# Mutating a nanobody against an HPt domain-containing protein

Target, an HPt domain-containing protein from Victivallales: MNEQFRAHLAGTLGIDDAELQDELIAEYKRTVTDSIAQMKEAAAAVDFERLRRLGHALKGCALNIGHPAAHECSLGIENGAKESDIAACNARIAELIRLAAELE

Starting nanobody, numbered sequentially along the chain: EVQLQASGGGLVQPGGSLRLSCAASGIRSTLYSMSWYRQAPGKQREVVATIKINGDINYQDSVEGRFTISRDMAKNTVYLQMNSLKPEDTAVYFCNAKGLLGPDIDYWGQGTQVTVSS

Predicted complex (target, then binder):
């Protein structure tokens, strides 16, 4: 998984310093964990505006690190929130939790 | 807590020079795209210069050749050297840090006034 991210950082963003790549990957993993925790809270509260903001933010992070699966999950959360569809949001949050486990 | 401390503004005659500083704390500036923006009275805030995470530098056309953005990693500080200043450069200048992977929130410093006048 980290090698996918390194290749994307170098190839797409011109970031090929290994120490900088390691720091960005570690930051991404923390961001995913924090976002999921907040998404769970927002979903329990049925707070669609917060879910929309969280999905939008993680979508950008996933794109920048080169994580297409998380990008699609985050887009799904954002769109579900725009449609006031809590079931759609919850399904994508569950999928995102499974993806986060694979980053370990 | 993230703080961006902008300083170095002042009053200067046309053709003069100023050096703005943006001291960062709470973040490592090398992990951020660092920019200087400016806002003149009654105008929208506009980007002046950016130094990206990969080291690439971009300037607004109107300042290219006159302004230089740089980074001092040891001091965690970003500079804007402004030469050949013109009255149209008069504005409040703001430092900005944009993360690649954090929350979609820009960090902004407080502005520093630059006035170019006879």
């Amino acid at each position: 998984m980290n090698e996918q991210f390194r290749a994307h950082l170098a190839g797409t963003l011109g970031i090929d310093d290994a120490e900088l790549q390691d720091e960005l990957i570690a930051e991404y993993k923390r961001t995913v964990t924090d976002s999921i925790a907040q998404m769970k809270e927002a979903a329990a509260a049925v707070d669609f505006e917060r879910l929309r903001r969280l999905g939008h933010a993680l979508k950008g992070c996933a794109l920048n690190i080169g994580h297409p699966a998380a990008h699609e999950c985050s887009l799904g959360i954002e769109n579900g929130a725009k449609e006031s569809d809590i079931a759609a949001c919850n399904a994508r949050i569950a999928e995102l939790i499974r993806l986060a486990a694979e980053l370990e | 807590e993230v703080q961006l401390q902008a300083s170095g503004g002042g009053l200067v005659q046309p053709g003069g020079s100023l050096r703005l500083s943006c001291a960062a704390s709470g973040i490592r500036s090398t992990l951020y795209s660092m920019s200087w923006y400016r806002q003149a009275p009654g105008k929208q805030r506009e980007v002046v210069a950016t130094i990206k995470i990969n080291g690439d530098i971009n300037y607004q056309d109107s300042v290219e050749g006159r302004f230089t953005i740089s980074r001092d990693m040891a001091k965690n500080t970003v500079y804007l050297q402004m030469n050949s200043l013109k009255p149209e450069d008069t504005a409040v200048y703001f430092c900005n840090a944009k993360g690649l992977l954090g929350p979609d929130i820009d960090y902004w410093g407080q502005g520093t006034q630059v006035t170019v006048s006879s």

All structures and outcomes here are computed predictions, not laboratory measurements.

## Mutant 1

The binder received two mutations, threonine 30 to asparagine in CDR1 and leucine 101 to methionine in CDR3. Thr30 had grazed target Leu20, while Leu101 lay against target Glu27 and Cys61. The pair was predicted to boost binding and became the incumbent, the best design so far.

Met101 traded Cys61 for target Tyr28, Asn64 and Ile65, Asn30 stayed peripheral, and binder Leu31 gained target Leu24. The longer, flexible methionine may have reached further between the helices, although either mutation could have contributed.

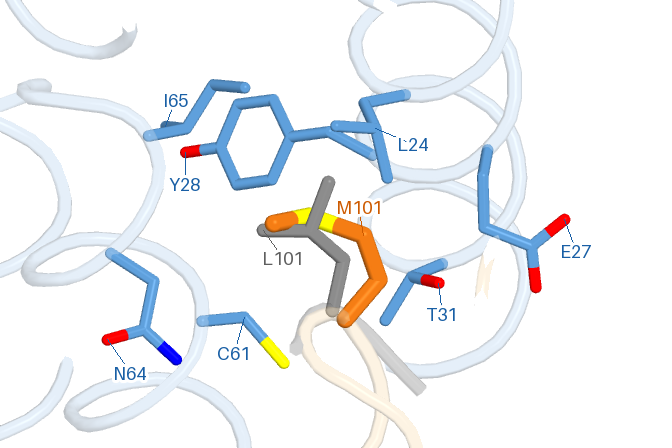
Leucine 101 to methionine near target Glu27, Tyr28 and Ile65, with the old side chain gray, the new one orange and target residues blue. Each close-up shows one of several predicted models, with close polar atoms joined by dashes; the discussion ignores those that don't recur across predictions.

## Mutant 2

CDR3 took leucine 100 to methionine, methionine 101 to tyrosine and aspartate 104 to tyrosine. Leu100 had touched target Leu13, Leu24 and Asn64, Met101 held its new contacts, and Asp104 skimmed target His56 and Ala57. The result was a predicted loss.

Tyr104 settled against His56 and Ala57, but Met100 lost Leu13, and Tyr101 met only Glu27 and Cys61. Weaker central packing probably outweighed the added contact.

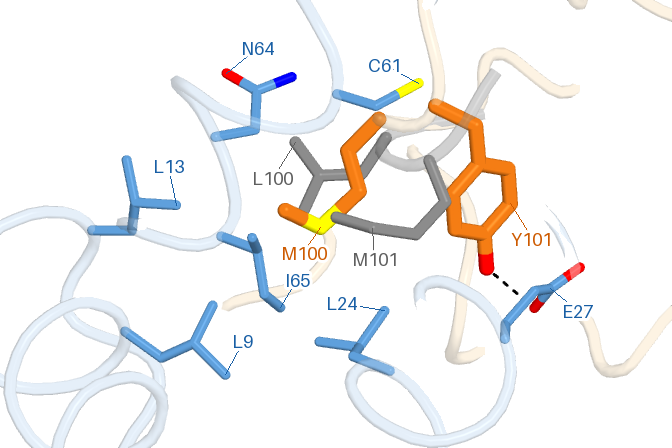
Methionine 101 to tyrosine and leucine 100 to methionine near target Leu13, Leu24 and Glu27.

## Mutant 3

This mutant changed serine 29 to lysine, at a CDR1 position without lasting target contact. The mutation was predicted to diminish binding. Lys29 found no partner either, so the contacts did not explain the result.

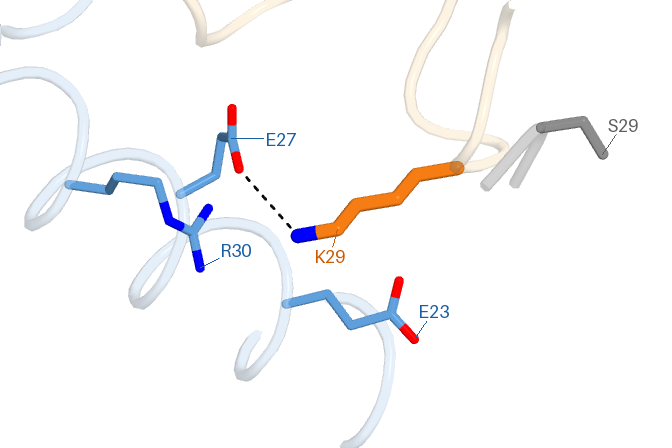
Serine 29 to lysine, with target Glu23, Glu27 and Arg30.

## Mutant 4

Asparagine 30 to histidine was paired with proline 103 to valine in CDR3. Asn30 had brushed target Leu20 and Glu23, and Pro103 target Ala57. Predicted binding was essentially unchanged, and the incumbent stayed.

His30 hydrogen-bonded to Glu23, and Val103 rested on target Gly60 and Cys61. The costs of desolvating polar groups and losing proline's rigidity may have offset these contacts.

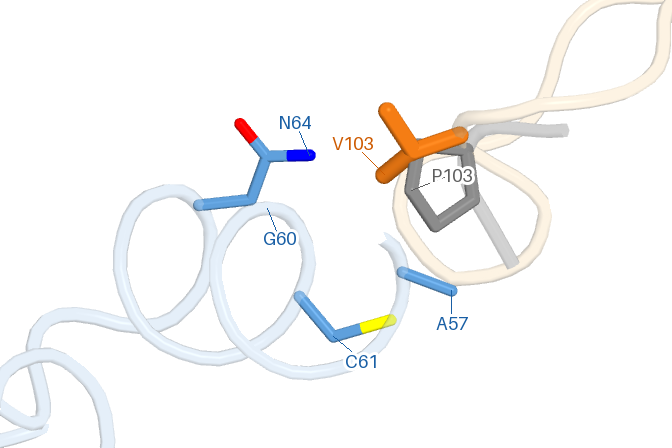
Proline 103 to valine near target Ala57, Gly60 and Cys61.

## Mutant 5

The mutations were asparagine 30 to serine, aspartate 56 to arginine in CDR2, and methionine 101 to leucine. Asn30 was peripheral, Asp56 had no persistent contact, and Met101 touched target Glu27, Tyr28, Asn64 and Ile65. A predicted loss followed.

Contacts at 30 and 56 were unchanged, while Leu101 gave up Asn64 and Ile65 for Cys61. Leucine's shorter reach was a plausible cause, though not an isolated one.

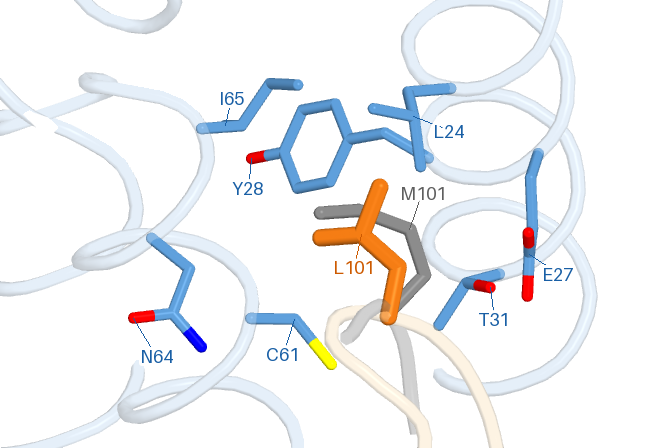
Methionine 101 to leucine near target Tyr28, Cys61 and Ile65.

## Mutant 6

Isoleucine 53 to leucine in CDR2 accompanied leucine 100 to valine. Ile53 had lain against target Ile15 and Leu20, and Leu100 against Leu13, Leu24 and Asn64. Together they were predicted to diminish binding.

Leu53 exchanged Leu20 for Leu24. Val100 kept a backbone hydrogen bond to Asn64 but lost its packing, suggesting that valine was too short. Binder Met101 also left target Tyr28, gaining Leu24 and a backbone hydrogen bond with Thr31.

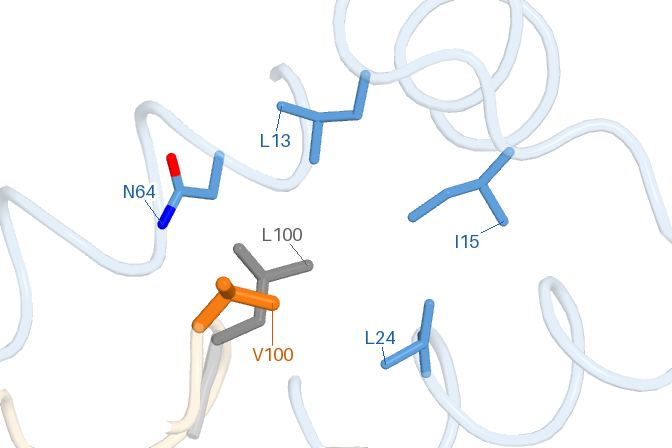
Leucine 100 to valine near target Leu13, Leu24 and Asn64.

## Mutant 7

Methionine 101 to tyrosine was tested alone, replacing the side chain that touched target Glu27, Tyr28, Asn64 and Ile65. The predicted loss was large, and the binder could not be placed reliably.

Burying a hydroxyl in this largely nonpolar site may have been costly. Mutant 2 had retained a pose with the same tyrosine, so its effect apparently depended on its neighbors.

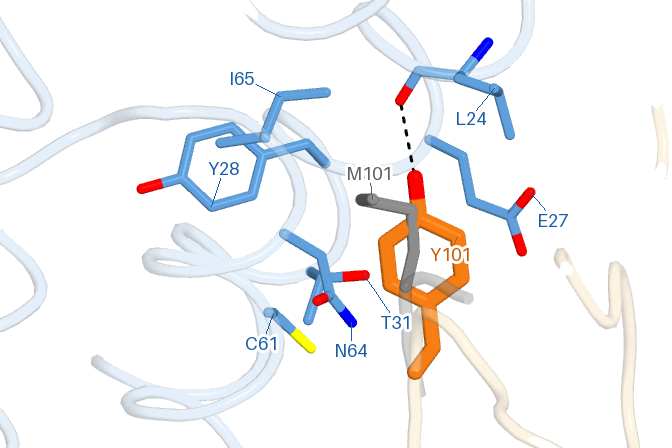
Methionine 101 to tyrosine near target Glu27, Tyr28 and Ile65.

## Mutant 8

In CDR1, arginine 28 to phenylalanine replaced the residue that formed a salt bridge with target Glu23. This was predicted to diminish binding sharply, and no dependable binding mode emerged. Phenylalanine cannot pair with a carboxylate, so the salt bridge was probably an important anchor.

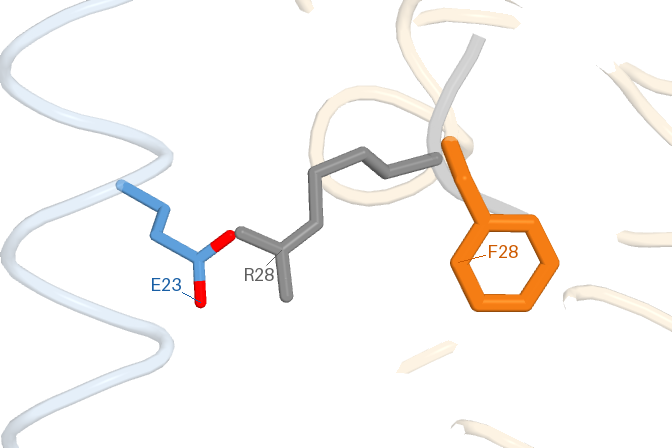
Arginine 28 to phenylalanine beside target Glu23, with the mutant laid onto the earlier pose.

## Mutant 9

Asparagine 30 to threonine restored the starting residue where Asn30 had lightly touched target Leu20 and Glu23. The reversion gave a predicted loss.

Thr30 met target Leu24 and hydrogen-bonded to Glu27, so the contacts offered no clear explanation. The comparison did suggest that Asn30 had contributed to the predicted gain in mutant 1.

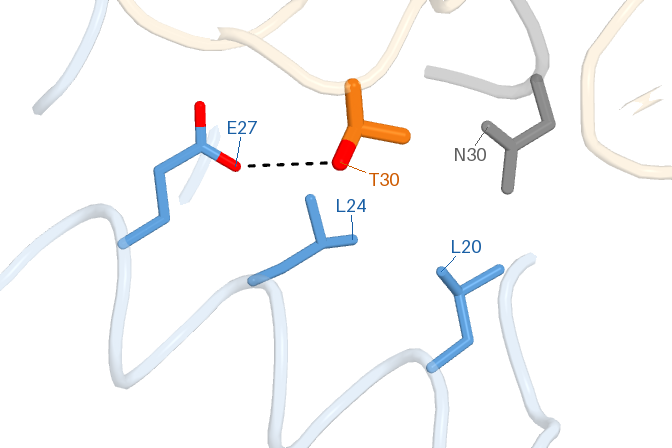
Asparagine 30 to threonine near target Leu20, Leu24 and Glu27, with the old binder laid onto the new pose.

## Mutant 10

Proline 103 to leucine altered a residue that only skimmed target Ala57. Predicted binding held level, and the incumbent was kept. Leu103 reached target Thr31 and Leu54, but as in mutant 4, added packing at this position brought no evident benefit.

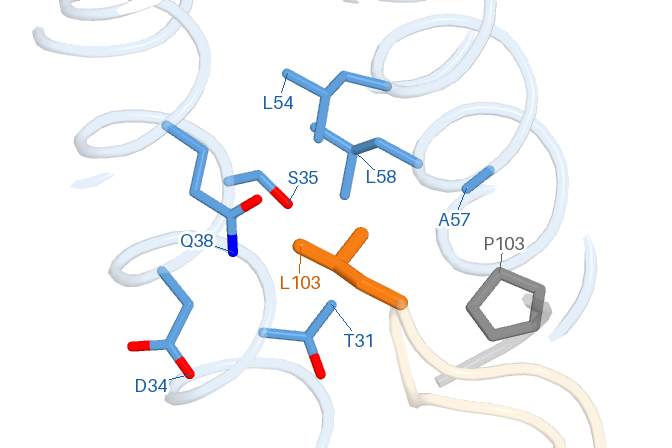
Proline 103 to leucine near target Thr31, Leu54 and Ala57, with the old binder laid onto the new pose.

## Mutant 11

This mutant combined arginine 28 to phenylalanine, leucine 31 to isoleucine and leucine 100 to threonine. Arg28 had paired with target Glu23, Leu31 touched Glu23 and Leu24, and Leu100 touched Leu13, Leu24 and Asn64. A large predicted loss resulted, with no trustworthy placement of the binder.

Phe28 alone had done as much, so the other mutations could not be judged.

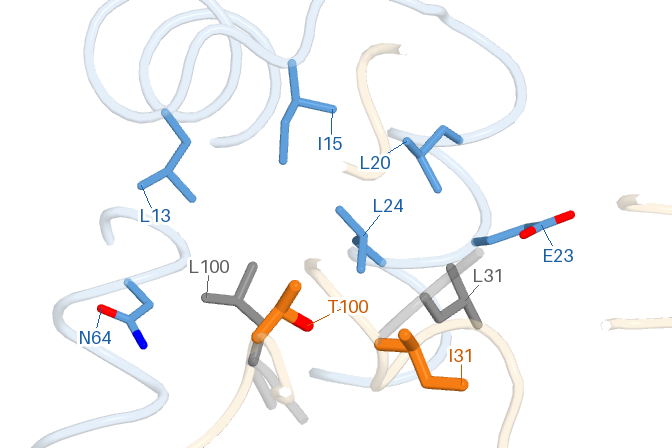
Leucine 100 to threonine and leucine 31 to isoleucine near target Leu13, Glu23 and Leu24.

## Mutant 12

Asparagine 30 to threonine returned with two CDR3 mutations, lysine 98 to glutamate and isoleucine 105 to phenylalanine. Asn30 had grazed target Leu20 and Glu23, and neither Lys98 nor Ile105 made lasting contact. The set was predicted to boost binding and became the incumbent.

Phe105 covered target Ala57, Gly60 and Cys61, small residues that leave room for a flat ring. Thr30 only brushed Leu20, and Glu98 stayed clear of the target. The ring was the likeliest contributor, although an indirect effect of Glu98 remained possible.

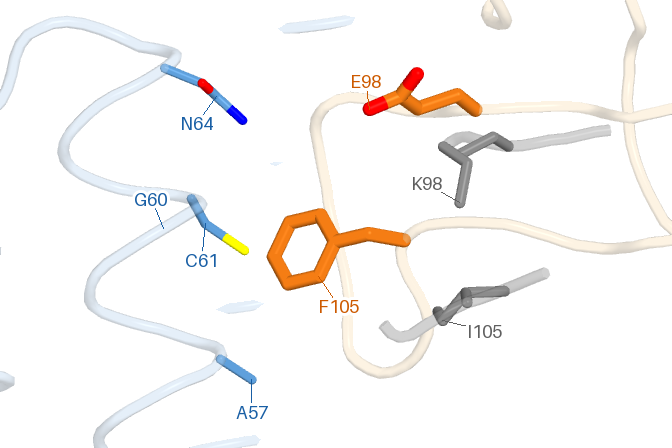
Isoleucine 105 to phenylalanine and lysine 98 to glutamate, with target Ala57, Gly60 and Cys61.

## Mutant 13

Phenylalanine 105 to methionine replaced the ring lying over target Ala57, Gly60 and Cys61. The outcome was a predicted loss.

Met105 retained only Cys61, although binder Asn54 gained target Gly14 and Met101 regained target Asn64. This shallow patch appeared to suit a broad ring better than a slender chain.

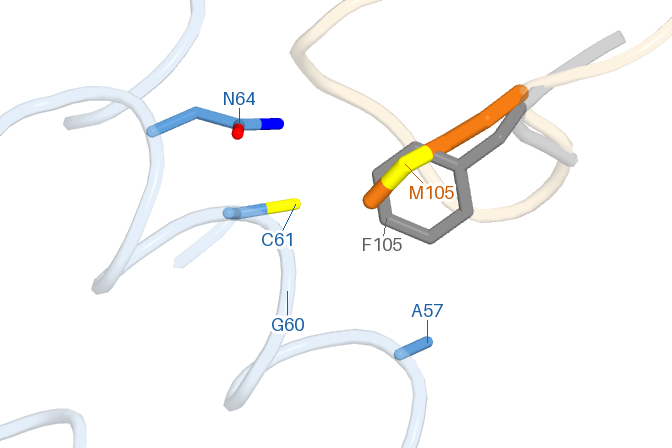
Phenylalanine 105 to methionine near target Ala57, Gly60 and Cys61.

## Mutant 14

Isoleucine 53 to tryptophan was combined with methionine 101 to valine. Ile53 had touched target Ile15 and Leu20, and Met101 now lay against Glu27, Tyr28, Cys61 and Ile65. The pair was predicted to diminish binding greatly, leaving the binder's position uncertain.

Tryptophan may have crowded its site, valine may have underfilled the other, or both.

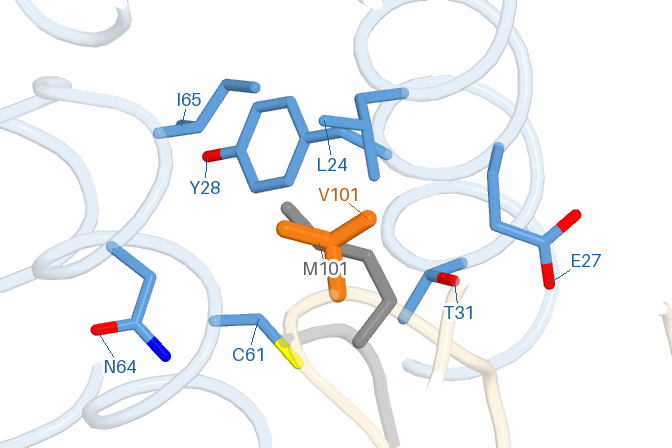
Methionine 101 to valine near target Tyr28, Cys61 and Ile65.

## Mutant 15

Methionine 101 to phenylalanine changed the residue contacting target Glu27, Tyr28, Cys61 and Ile65. It produced a predicted gain and was carried forward as the incumbent.

Phe101 kept those partners and added target Leu24 and Thr31, while binder Asn54 gained target Gly14. The ring probably filled the space between the helices more completely, which pointed to the hydroxyl, rather than the ring, as tyrosine's liability.

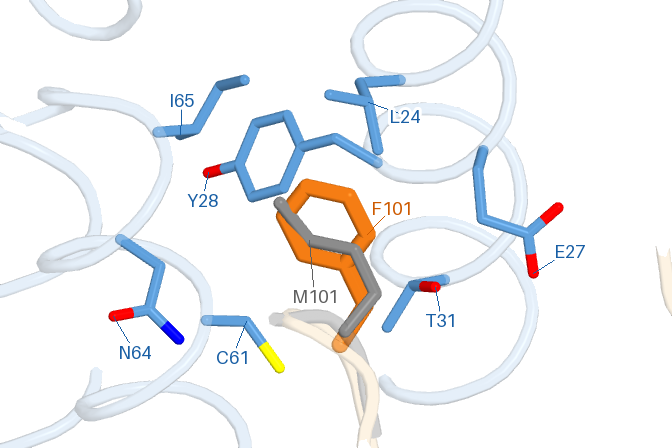
Methionine 101 to phenylalanine among target Leu24, Tyr28, Thr31 and Ile65.

## Mutant 16

CDR3 received leucine 100 to phenylalanine, phenylalanine 101 to tyrosine and glycine 102 to lysine. Leu100 had touched target Leu13, Leu24 and Asn64, Phe101 sat between the helices, and Gly102 grazed target Thr31 and Cys61. The predicted loss was severe, and no reliable complex was modelled.

Tyr101 was again suspect, but extra bulk at 100 or 102 could also have disrupted the loop.

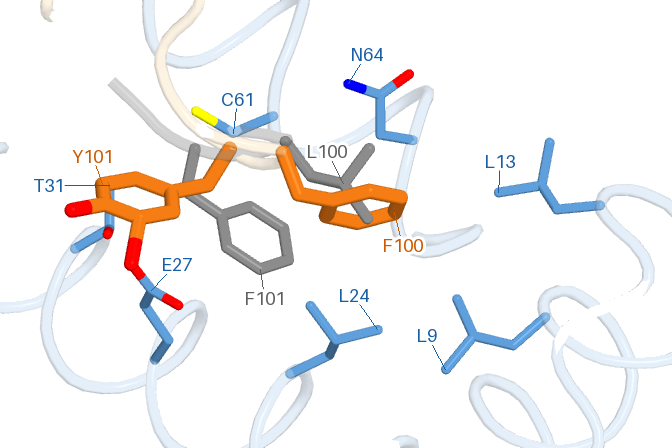
Phenylalanine 101 to tyrosine and leucine 100 to phenylalanine near target Leu13, Leu24 and Asn64.

## Mutant 17

Serine 33 to alanine in CDR1 joined phenylalanine 101 to leucine and phenylalanine 105 to glutamate. Ser33 had no stable contact, Phe101 spanned target residues from Leu24 to Ile65, and Phe105 rested on Ala57 and Cys61. These mutations were predicted to diminish binding markedly.

Leu101 lost target Thr31 and Ile65, and neither Glu105 nor Ala33 engaged the target. The binder shifted, bringing its Thr30 to target Leu24 and Glu27 but breaking the Arg28 salt bridge and Leu31 packing. Removing both rings probably unseated CDR3, and CDR1 with it.

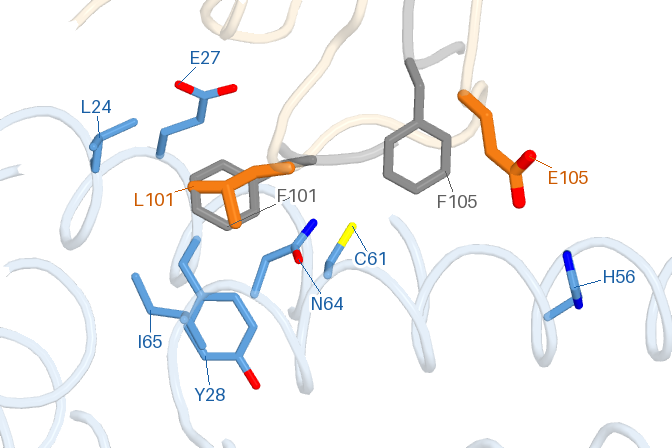
Phenylalanine 101 to leucine and phenylalanine 105 to glutamate near target Tyr28, Cys61 and Ile65.

## What the predictions favor

Mutant 15 was the best design overall, with a confidently modelled interface and a large predicted gain over the start. Its net mutations were lysine 98 to glutamate, leucine 101 to phenylalanine and isoleucine 105 to phenylalanine.

Final sequence: EVQLQASGGGLVQPGGSLRLSCAASGIRSTLYSMSWYRQAPGKQREVVATIKINGDINYQDSVEGRFTISRDMAKNTVYLQMNSLKPEDTAVYFCNAEGLFGPDFDYWGQGTQVTVSS

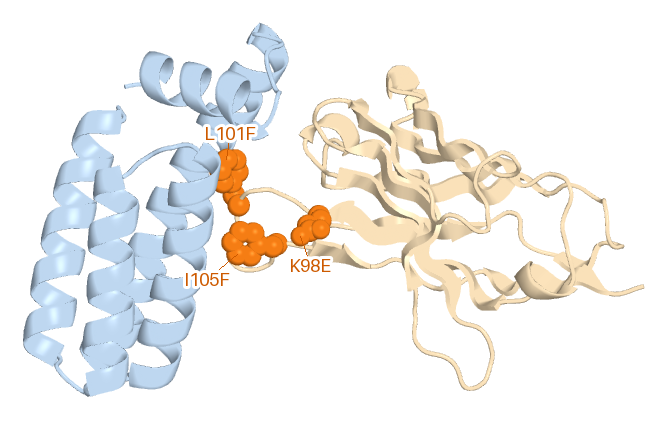
The final complex, with the target pale blue, the binder pale orange and side chains differing from the start as orange spheres.

The predictions favor nonpolar rings at two binder positions: Phe101 among target Leu24, Glu27, Tyr28, Thr31, Cys61 and Ile65, and Phe105 over target Ala57 and Cys61. They also favor keeping the positively charged Arg28 opposite target Glu23.

Medium-sized aliphatic side chains support these anchors, with binder Leu31 on target Glu23 and Leu24, Ile53 on Ile15 and Leu20, and Leu100 on Leu13, Leu24 and Asn64. Replacements for these three were tested only in combinations, and none was predicted to help. Hydrogen bonds from the Leu100 backbone to target Asn64, and from binder Asn54 to the target Leu13 backbone, complete the interface.

The predictions argue against losing the salt bridge, placing tyrosine or smaller aliphatic residues at 101, removing the ring at 105, or introducing lysine at 29. Extra contacts at 30 and 103 brought no predicted gain.